The target is a bacterial transcriptional regulator of the TetR/AcrR family.

Target sequence: MEDMKMPRREREKLRQRKEMLAAALGLFSEKGYHNVSMQEIAQKAEFAIGTLYKFFKNKEDLYKALMLEQADRFHDKLTKAIKEPDDEIEKLRNYARAKGELFRANVSMIRLYFAETRGASFNVMAGLDSEIRERYSRFLQTLASVFERGIRRKRFKKIADPYYLAIALDSLTNAFLFLWVEAPERHPYPEDPETILDILFKGLVEP

Starting minibinder sequence: HRRRAFIYFLENMRQDLSEAITHMEKEAKKKKGKNDDDDDDDDDFDDDDFEALKNFIEILKEAREILDEELEILKN

Structure prediction before any mutation:
Amino acid sequence: MEDMKMPRREREKLRQRKEMLAAALGLFSEKGYHNVSMQEIAQKAEFAIGTLYKFFKNKEDLYKALMLEQADRFHDKLTKAIKEPDDEIEKLRNYARAKGELFRANVSMIRLYFAETRGASFNVMAGLDSEIRERYSRFLQTLASVFERGIRRKRFKKIADPYYLAIALDSLTNAFLFLWVEAPERHPYPEDPETILDILFKGLVEP
Amino acid sequence: HRRRAFIYFLENMRQDLSEAITHMEKEAKKKKGKNDDDDDDDDDFDDDDFEALKNFIEILKEAREILDEELEILKN
Repeated sequence: MEDMKMPRREREKLRQRKEMLAAALGLFSEKGYHNVSMQEIAQKAEFAIGTLYKFFKNKEDLYKALMLEQADRFHDKLTKAIKEPDDEIEKLRNYARAKGELFRANVSMIRLYFAETRGASFNVMAGLDSEIRERYSRFLQTLASVFERGIRRKRFKKIADPYYLAIALDSLTNAFLFLWVEAPERHPYPEDPETILDILFKGLVEP
Repeated sequence: HRRRAFIYFLENMRQDLSEAITHMEKEAKKKKGKNDDDDDDDDDFDDDDFEALKNFIEILKEAREILDEELEILKN
């Protein structure tokens, strides 16, 4: 849907949808999910309420769409960061840096996700529908492919299954970043993502 | 309520770490038993690789302890 060759009408609908979701994100983050109405969202986005209902059946439908859009945005940015360098160590360093930057830029959305999504994490599928879980699974496989390629190219020692190396890295980085989000006095923001990687990769890297 | 959601989230990440640790510990035990003059398996998994796996497991366990300490604080 990012194709610049879409018909004008469809590009306008996509832009309108994004404007509605952006307004909703701001309101949900400020007031909490339960204190925001569809009418408030329409008003903030500068659309008639009837137009908003043409895009979303109700507030739950809109919230789900918002969370899927945010997951796709995070996924895309992390995937681009992984692909940009060629060296497997630099791919993982770029991943960690990009994730940290995404957390720093999106604290309000991350806190909304904590507060309003039952039993779920932004990167863990508990309490969310299968679409969020599927996106996360695909991202974990992308991350695992970096480990697999690094092992094949003898950049990394084969100490464990690439998938479990990916789970370990993703879980560890999520844990420290979420600790910073909720308890910054005890868990300061990691200024250097290499610190996380140095802890994790001691002994993994081939000379 | 935000604290409870955060506790649940940390517990899920702790569980993911525990699954990775359990898998890697099983692999370490299996490879330790085979390194005793066995014929078949992974000529590519030497003593340095085994030590790297043990170090990796220990790092993951240290991270899990940090999560456990924070969970204790949040639940009390």

All structures and outcomes here are computed, so every statement about binding reflects a prediction of the interface and not a measurement.

## Candidate 1

Ala20→Val alters a residue in the binder's first helix that only grazes target Tyr164. The candidate comes out ahead of the starting design in the prediction and becomes the current lead. Val20 sits against target Tyr164, Ile167 and Ala168, and binder Leu60 moves from target Ala168 to Leu172. The added methyl groups probably fill a small hydrophobic space that alanine leaves open.

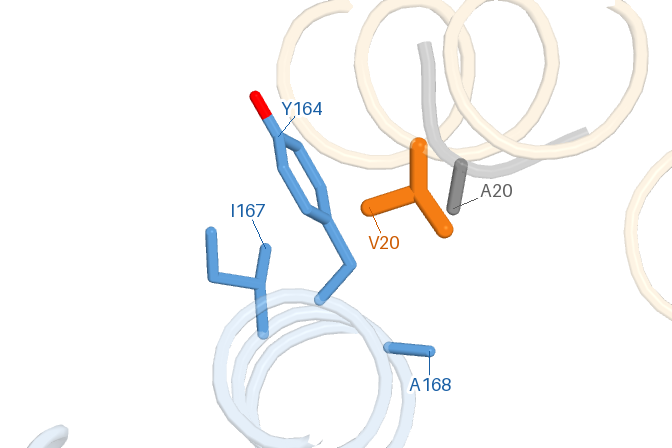
Ala20→Val beside target Tyr164, Ile167 and Ala168, with the old side chain in gray, the new one in orange and target residues in blue. Here and below, any dashes link polar atoms that lie close in one sampled model; the description keeps to bonds found in a majority of the models.

## Candidate 2

The edits are Ala5→Ile, Phe45→Trp and Glu70→Phe. Binder Ala5 lightly brushes target Phe114 and Ala115, and Phe45, in the loop, skims target Lys158 and Ile159. Glu70, in the second helix, rests on target Leu179, forms a salt bridge with Arg186 and hydrogen-bonds to His187.

This is a far poorer predicted binder than the current lead, and it cannot be placed reliably on the target. Phenylalanine cannot reproduce the polar interactions of Glu70, a plausible cause, although the other edits may contribute.

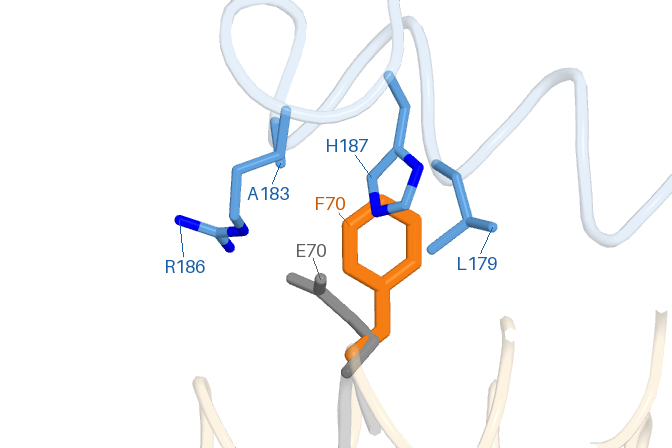
Glu70→Phe, overlaid on the earlier design's pose, near target Leu179, Arg186 and His187.

## Candidate 3

Phe9→Met replaces a first-helix ring that contacts target Ile110, Phe114, Asn174 and Phe178. The edit is predicted to be neutral and is not kept. Met9 retains only the contact with target Phe114, which suggests that the ring's wider reach is dispensable.

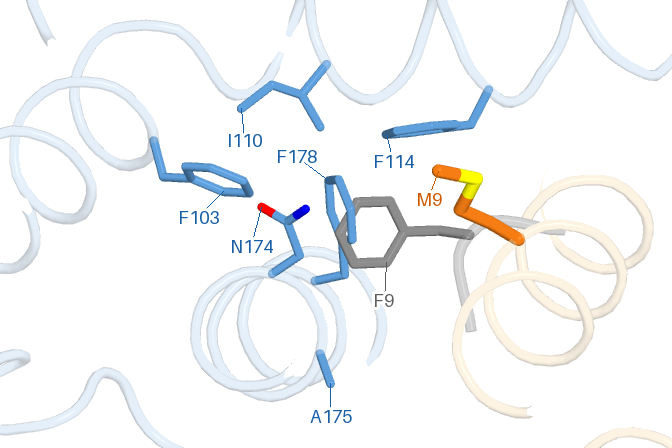
Phe9→Met among target Ile110, Phe114, Asn174 and Phe178.

## Candidate 4

Arg2→Asn, Val20→Trp and Glu70→Trp are made together. Binder Arg2 pairs with target Glu182 but also lies against the like-charged Arg111. Val20 occupies the patch at target Tyr164, Ile167 and Ala168, and Glu70 engages target Leu179, Arg186 and His187.

The candidate underperforms badly in silico, with no dependable binding mode. Tryptophan may be too large at position 20, and at position 70 it removes a charge pair, but the effects cannot be separated here.

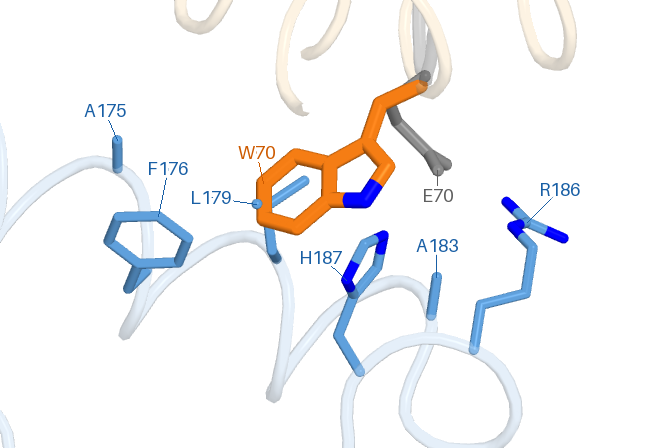
Glu70→Trp, superimposed on the earlier design's pose, with target Leu179, Arg186 and His187.

## Candidate 5

This candidate carries Leu17→Arg, Met24→Phe and Ala63→Val. In the current lead, Leu17 touches target Leu172, Met24 meets target Ala160 and Tyr164, and Ala63 lies against target Phe176.

It falls far behind in the prediction, and its position on the target is uncertain. A charge beside a hydrophobic residue, or extra bulk at either of the other sites, could be responsible.

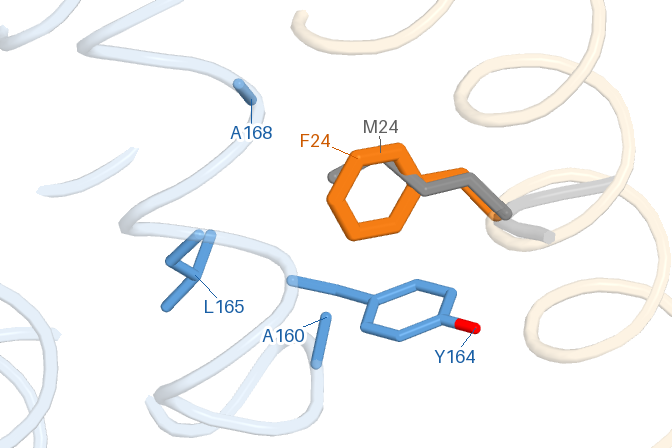
Met24→Phe with target Ala160, Tyr164, Leu165 and Ala168.

## Candidate 6

Arg2→Glu, Met13→Glu and Ile66→Leu change the binder's arginine beside target Arg111 and Glu182, its methionine on target Ser171, Asn174 and Ala175, and its isoleucine on target Phe176.

The prediction is essentially unchanged, and the current lead stays. The binder shifts: Glu2 finds no stable partner, Glu13 leans on target Phe178, and Leu66 keeps the contact with target Phe176. The interface appears to accommodate this set, though gains and losses could be cancelling.

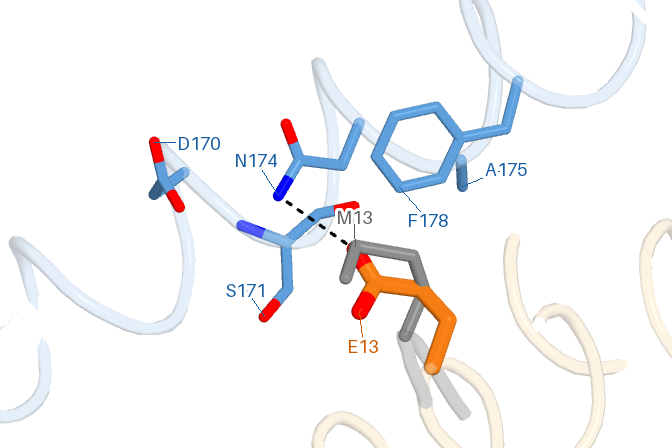
Met13→Glu near target Ser171, Asn174, Ala175 and Phe178.

## Candidate 7

His1→Ile and Ala5→Glu lie at the binder's N-terminal end, where His1 has no lasting target contact and Ala5 skims target Phe114 and Ala115.

The pair is predicted to be neutral and is set aside. Ile1 remains free, Glu5 just reaches target Ala115, and binder Arg2 loses its salt bridge to target Glu182. That bridge probably contributes little.

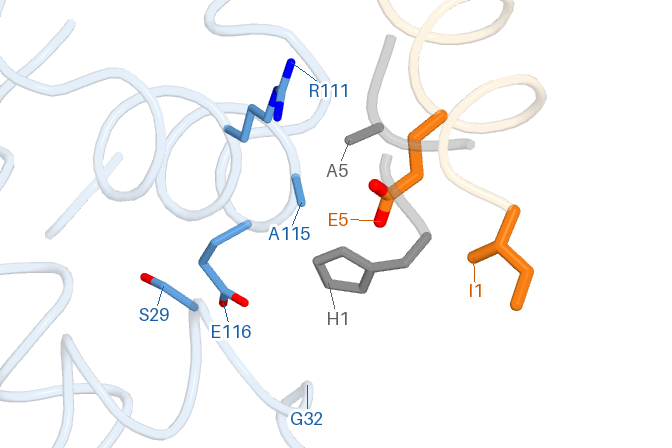
Ala5→Glu and His1→Ile, with target Arg111, Ala115 and Glu116.

## Candidate 8

Phe9→Leu is combined with Ala52→Phe. Binder Phe9 contacts target Ile110, Phe114, Asn174 and Phe178, while Ala52, in the second helix, sits at the fringe of target Lys157, Ile159 and Gly203.

Together they are predicted to be strongly deleterious. Leu9 still meets target Phe114 and Phe178, Phe52 presses on target Lys157 and Gly203, and binder Phe56 loses target Phe201. Since methionine is tolerated at position 9, crowding at position 52 is the likelier cause, though neither edit is isolated.

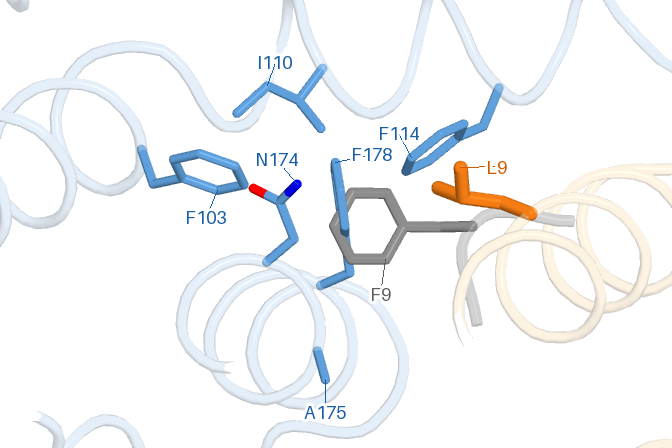
Phe9→Leu among target Ile110, Phe114, Asn174 and Phe178.

## Candidate 9

Glu70→Asp shortens the binder side chain that engages target Leu179, Arg186 and His187, without changing its charge. The result is a poorer predicted binder than the current lead.

Asp70 preserves those interactions, so its own contacts do not explain the decline. Nearby, binder Ile73 loses target Arg186 and binder Phe6 loses target Leu179. The shorter acid may reach its partners only at some cost to the surrounding fit.

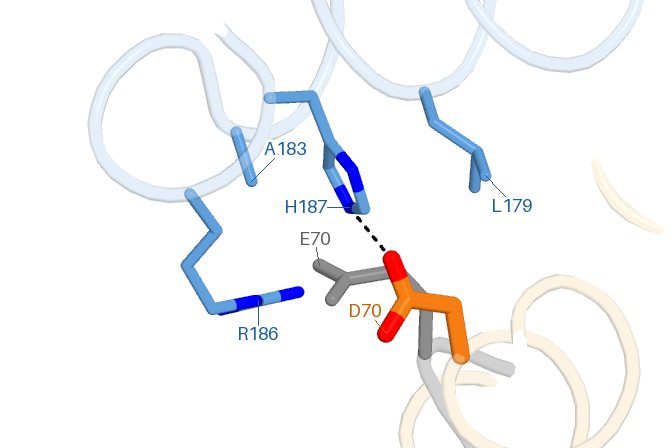
Glu70→Asp facing target Leu179, Arg186 and His187.

## Candidate 10

The edits are His23→Thr, Ala52→Gly and Leu60→Pro. Binder His23 lies on target Tyr164, Ala52 lightly touches target Lys157, Ile159 and Gly203, and Leu60 meets target Leu172.

The candidate comes out far behind in the prediction, which yields no trustworthy complex. Proline interrupts helical hydrogen bonding and glycine favors flexibility, so disruption of the binder's second helix is a reasonable inference. The His23 edit may add to the loss.

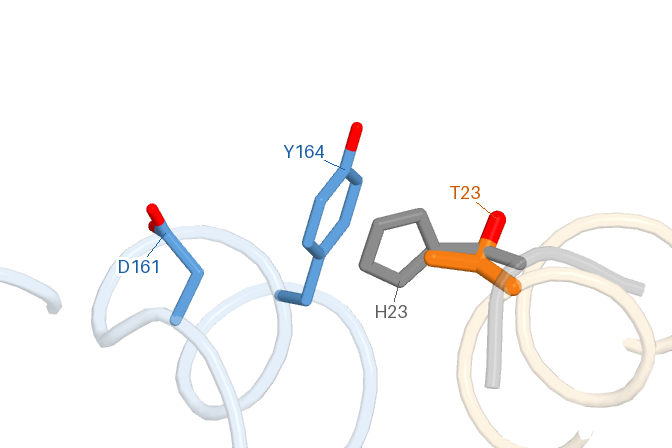
His23→Thr beside target Asp161 and Tyr164.

## Candidate 11

Val20→Phe and Ile73→Met replace the binder's valine on target Tyr164, Ile167 and Ala168 and its isoleucine on target Arg186.

Predicted binding is much poorer, and no convincing arrangement emerges. As in candidate 4, an aromatic residue at position 20 accompanies a large loss. This fits a shallow site with room for valine but not a ring, although both candidates carry other edits.

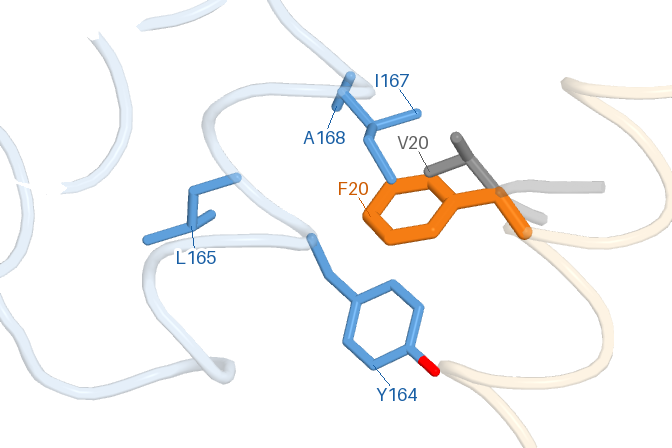
Val20→Phe against target Tyr164, Ile167 and Ala168.

## Candidate 12

Glu70→Trp is now the sole edit, replacing the acid that rests on target Leu179 and bonds to Arg186 and His187. The candidate underperforms the current lead by a wide margin in silico.

Trp70 touches target Leu179 and His187, but the salt bridge and hydrogen bond are gone, the binder shifts, and its Ile73 leaves target Arg186. This edit alone could account for the decline of candidate 4. Taken with the aspartate result, it suggests that the site needs both the charge and the length of glutamate.

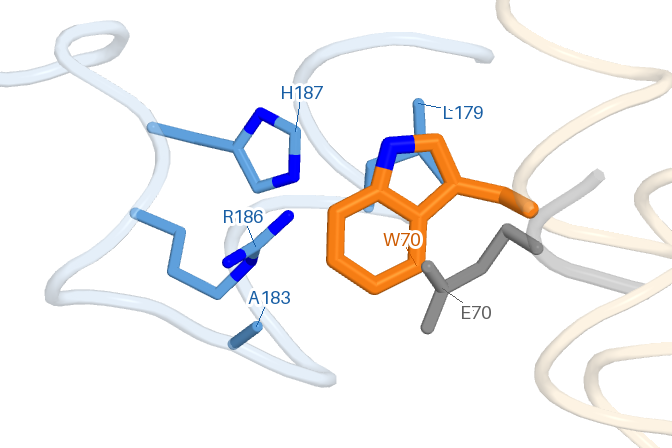
Glu70→Trp with target Leu179, Ala183, Arg186 and His187.

## Candidate 13

Leu17→Ile, Phe45→Leu and Asp49→Ala are introduced together. Binder Leu17 contacts target Leu172, Phe45 grazes target Lys158 and Ile159, and Asp49 sits near the like-charged target Glu206.

The candidate draws level in the prediction and is not adopted. Ile17 only skims target Ser171 and Leu172, Leu45 has no persistent contact, and Ala49 brushes target Lys157 and Ile159. Relief of repulsion may offset the looser packing, or all these effects may be small.

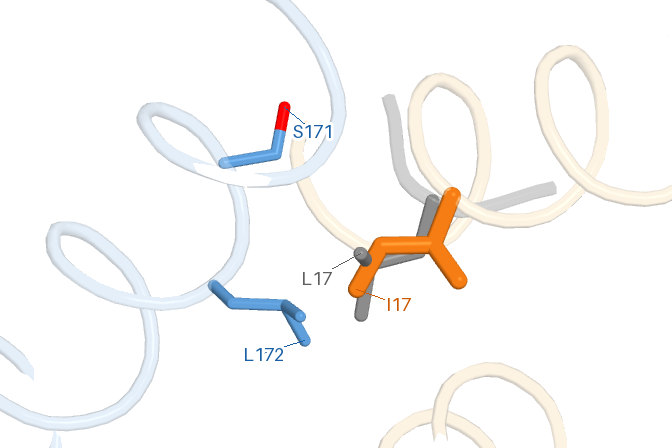
Leu17→Ile next to target Ser171 and Leu172.

## Candidate 14

The edits are His1→Gly, Arg2→Glu and Phe56→Trp. Binder His1 is free, and Arg2 lies by target Arg111 and Glu182. Phe56, in the second helix, occupies a hydrophobic pocket formed by target Ile159, Leu165, Ala168, Leu200 and Phe201.

This is a better predicted binder, and it becomes the current lead with all three edits. In a shifted pose, Trp56 trades target Phe201 for Phe147 and hydrogen-bonds to the backbone of target Leu200. Gly1 stays free, Glu2 touches target Ala115, and binder Asp49 pairs with target Lys157. The indole, which offers both a larger surface and a hydrogen-bond donor, is the likeliest source of the gain, but removing the repulsion with target Arg111 may also help.

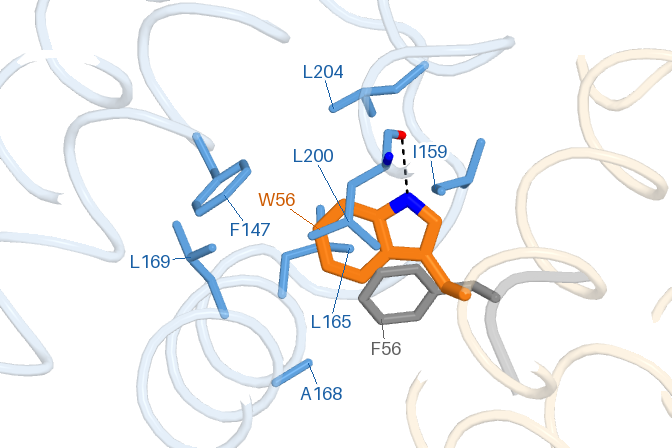
Phe56→Trp among target Phe147, Ile159, Leu165, Ala168 and Leu200.

## Candidate 15

Tyr8→Phe and Phe9→Thr alter neighbors in the first helix. Binder Tyr8 has no steady partner, whereas Phe9 lies against target Phe114 and Phe178.

The candidate outperforms the current lead in silico and replaces it, carrying both edits forward. Phe8 settles on target Arg118 and Gly119. Thr9 keeps the contacts with target Phe114 and Phe178 and adds a hydrogen bond to the Phe114 backbone, while binder Leu10 and Met13 reach target Phe178 and Phe114, respectively. The smaller residue may let the helix nestle closer, though the credit cannot be divided between the edits.

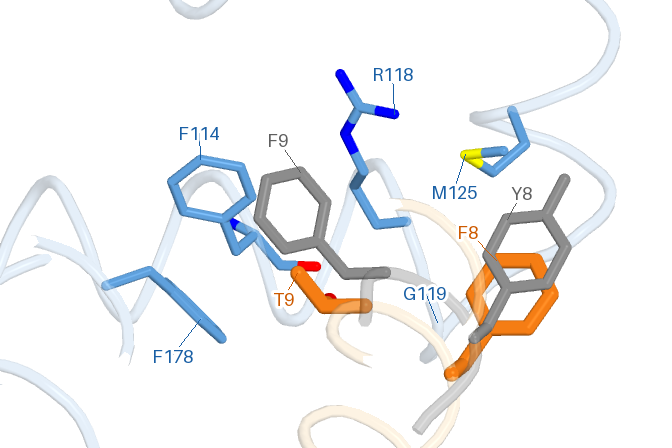
Phe9→Thr and Tyr8→Phe with target Phe114, Arg118, Gly119 and Phe178.

## Candidate 16

Leu53→Met accompanies Trp56→His. Binder Leu53 marginally touches target Ile159 and Ala160, and Trp56 fills the pocket between target Phe147, Ile159, Leu165, Ala168 and Leu200, bonding to the backbone of the last.

The combination is predicted to be highly deleterious. The binder shifts, Met53 rests on target Ile159, and His56 retains only target Ile159 and Leu200, without the hydrogen bond. The smaller, more polar ring probably leaves the pocket underfilled, though an effect of Met53 is not excluded.

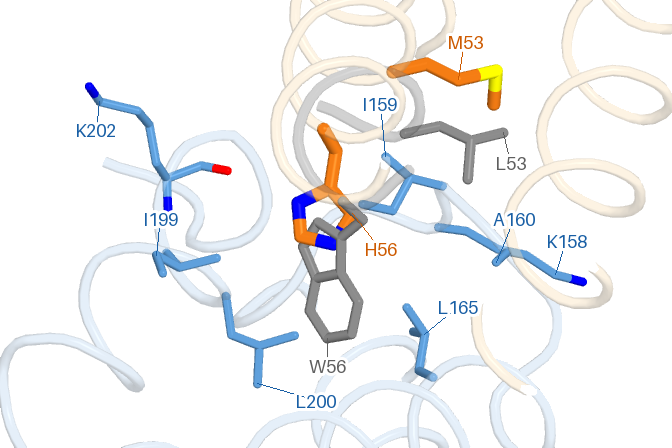
Trp56→His and Leu53→Met near target Ile159, Ala160, Leu165 and Leu200.

## Candidate 17

Phe8→Asn and Leu10→Phe replace the binder's ring on target Arg118 and Gly119 and its leucine on target Phe178.

The prediction shows no real difference, so the current lead stands. Asn8 only grazes target Arg118, while Phe10 spreads across target Phe178, Leu179 and Glu182, and binder Thr9 loses target Phe178. Packing gained at one position may balance packing lost at the others.

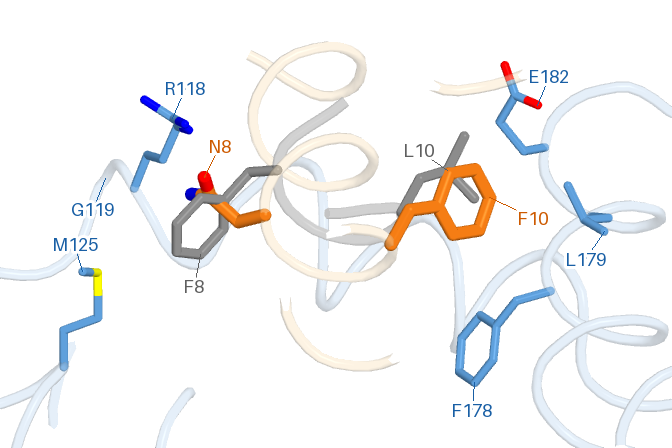
Leu10→Phe and Phe8→Asn with target Arg118, Gly119, Phe178, Leu179 and Glu182.

## Candidate 18

Phe6→Trp enlarges a first-helix residue that rests on target Glu182. The edit is predicted to be neutral and is not retained.

Trp6 extends over target Ala115, Phe178, Val181 and Glu182, but binder Thr9 and Leu10 lose target Phe178, and binder Met13 loses target Phe114. The larger ring seems to redistribute contact without improving the overall fit.

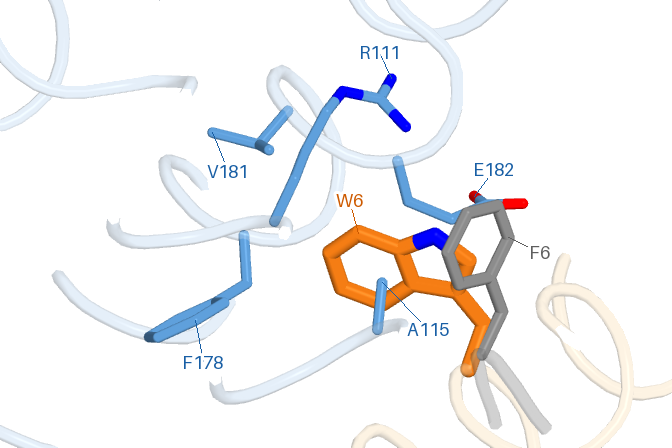
Phe6→Trp among target Ala115, Phe178, Val181 and Glu182.

## Resulting design and target preferences

Candidate 15 is the best design overall. It carries His1→Gly, Arg2→Glu, Tyr8→Phe, Phe9→Thr, Ala20→Val and Phe56→Trp, has a confidently modelled interface, and is a far better predicted binder than the starting design.

Final sequence: GERRAFIFTLENMRQDLSEVITHMEKEAKKKKGKNDDDDDDDDDFDDDDFEALKNWIEILKEAREILDEELEILKN

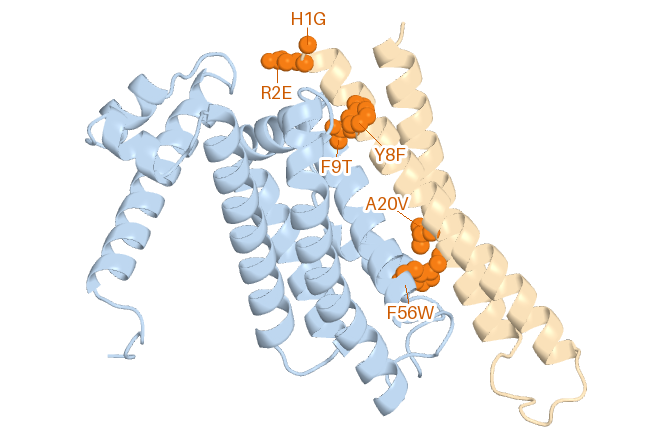
The final complex, with the target in pale blue, the binder in pale orange and side chains that differ from the start as orange spheres.

The predictions favor two intact helices that cover the target's largely hydrophobic face with side chains sized to each site. Binder position 20 suits a compact valine against target Ile167 and Ala168. Position 56 suits a large aromatic residue, with tryptophan filling the pocket at target Phe147, Ile159, Leu165 and Leu200 and bonding to its backbone. Position 70 calls for glutamate to engage target Arg186 and His187. Near target Phe114 and Arg118, the favored pairing is threonine at binder position 9 with phenylalanine at position 8, while the extreme N-terminus is comparatively permissive.

The predictions argue most directly against shortening Glu70 or replacing it with an aromatic residue. On the weaker evidence of combined edits, they also disfavor rings at binder positions 20 and 52, a small polar ring at position 56, and helix-breaking residues in the second helix.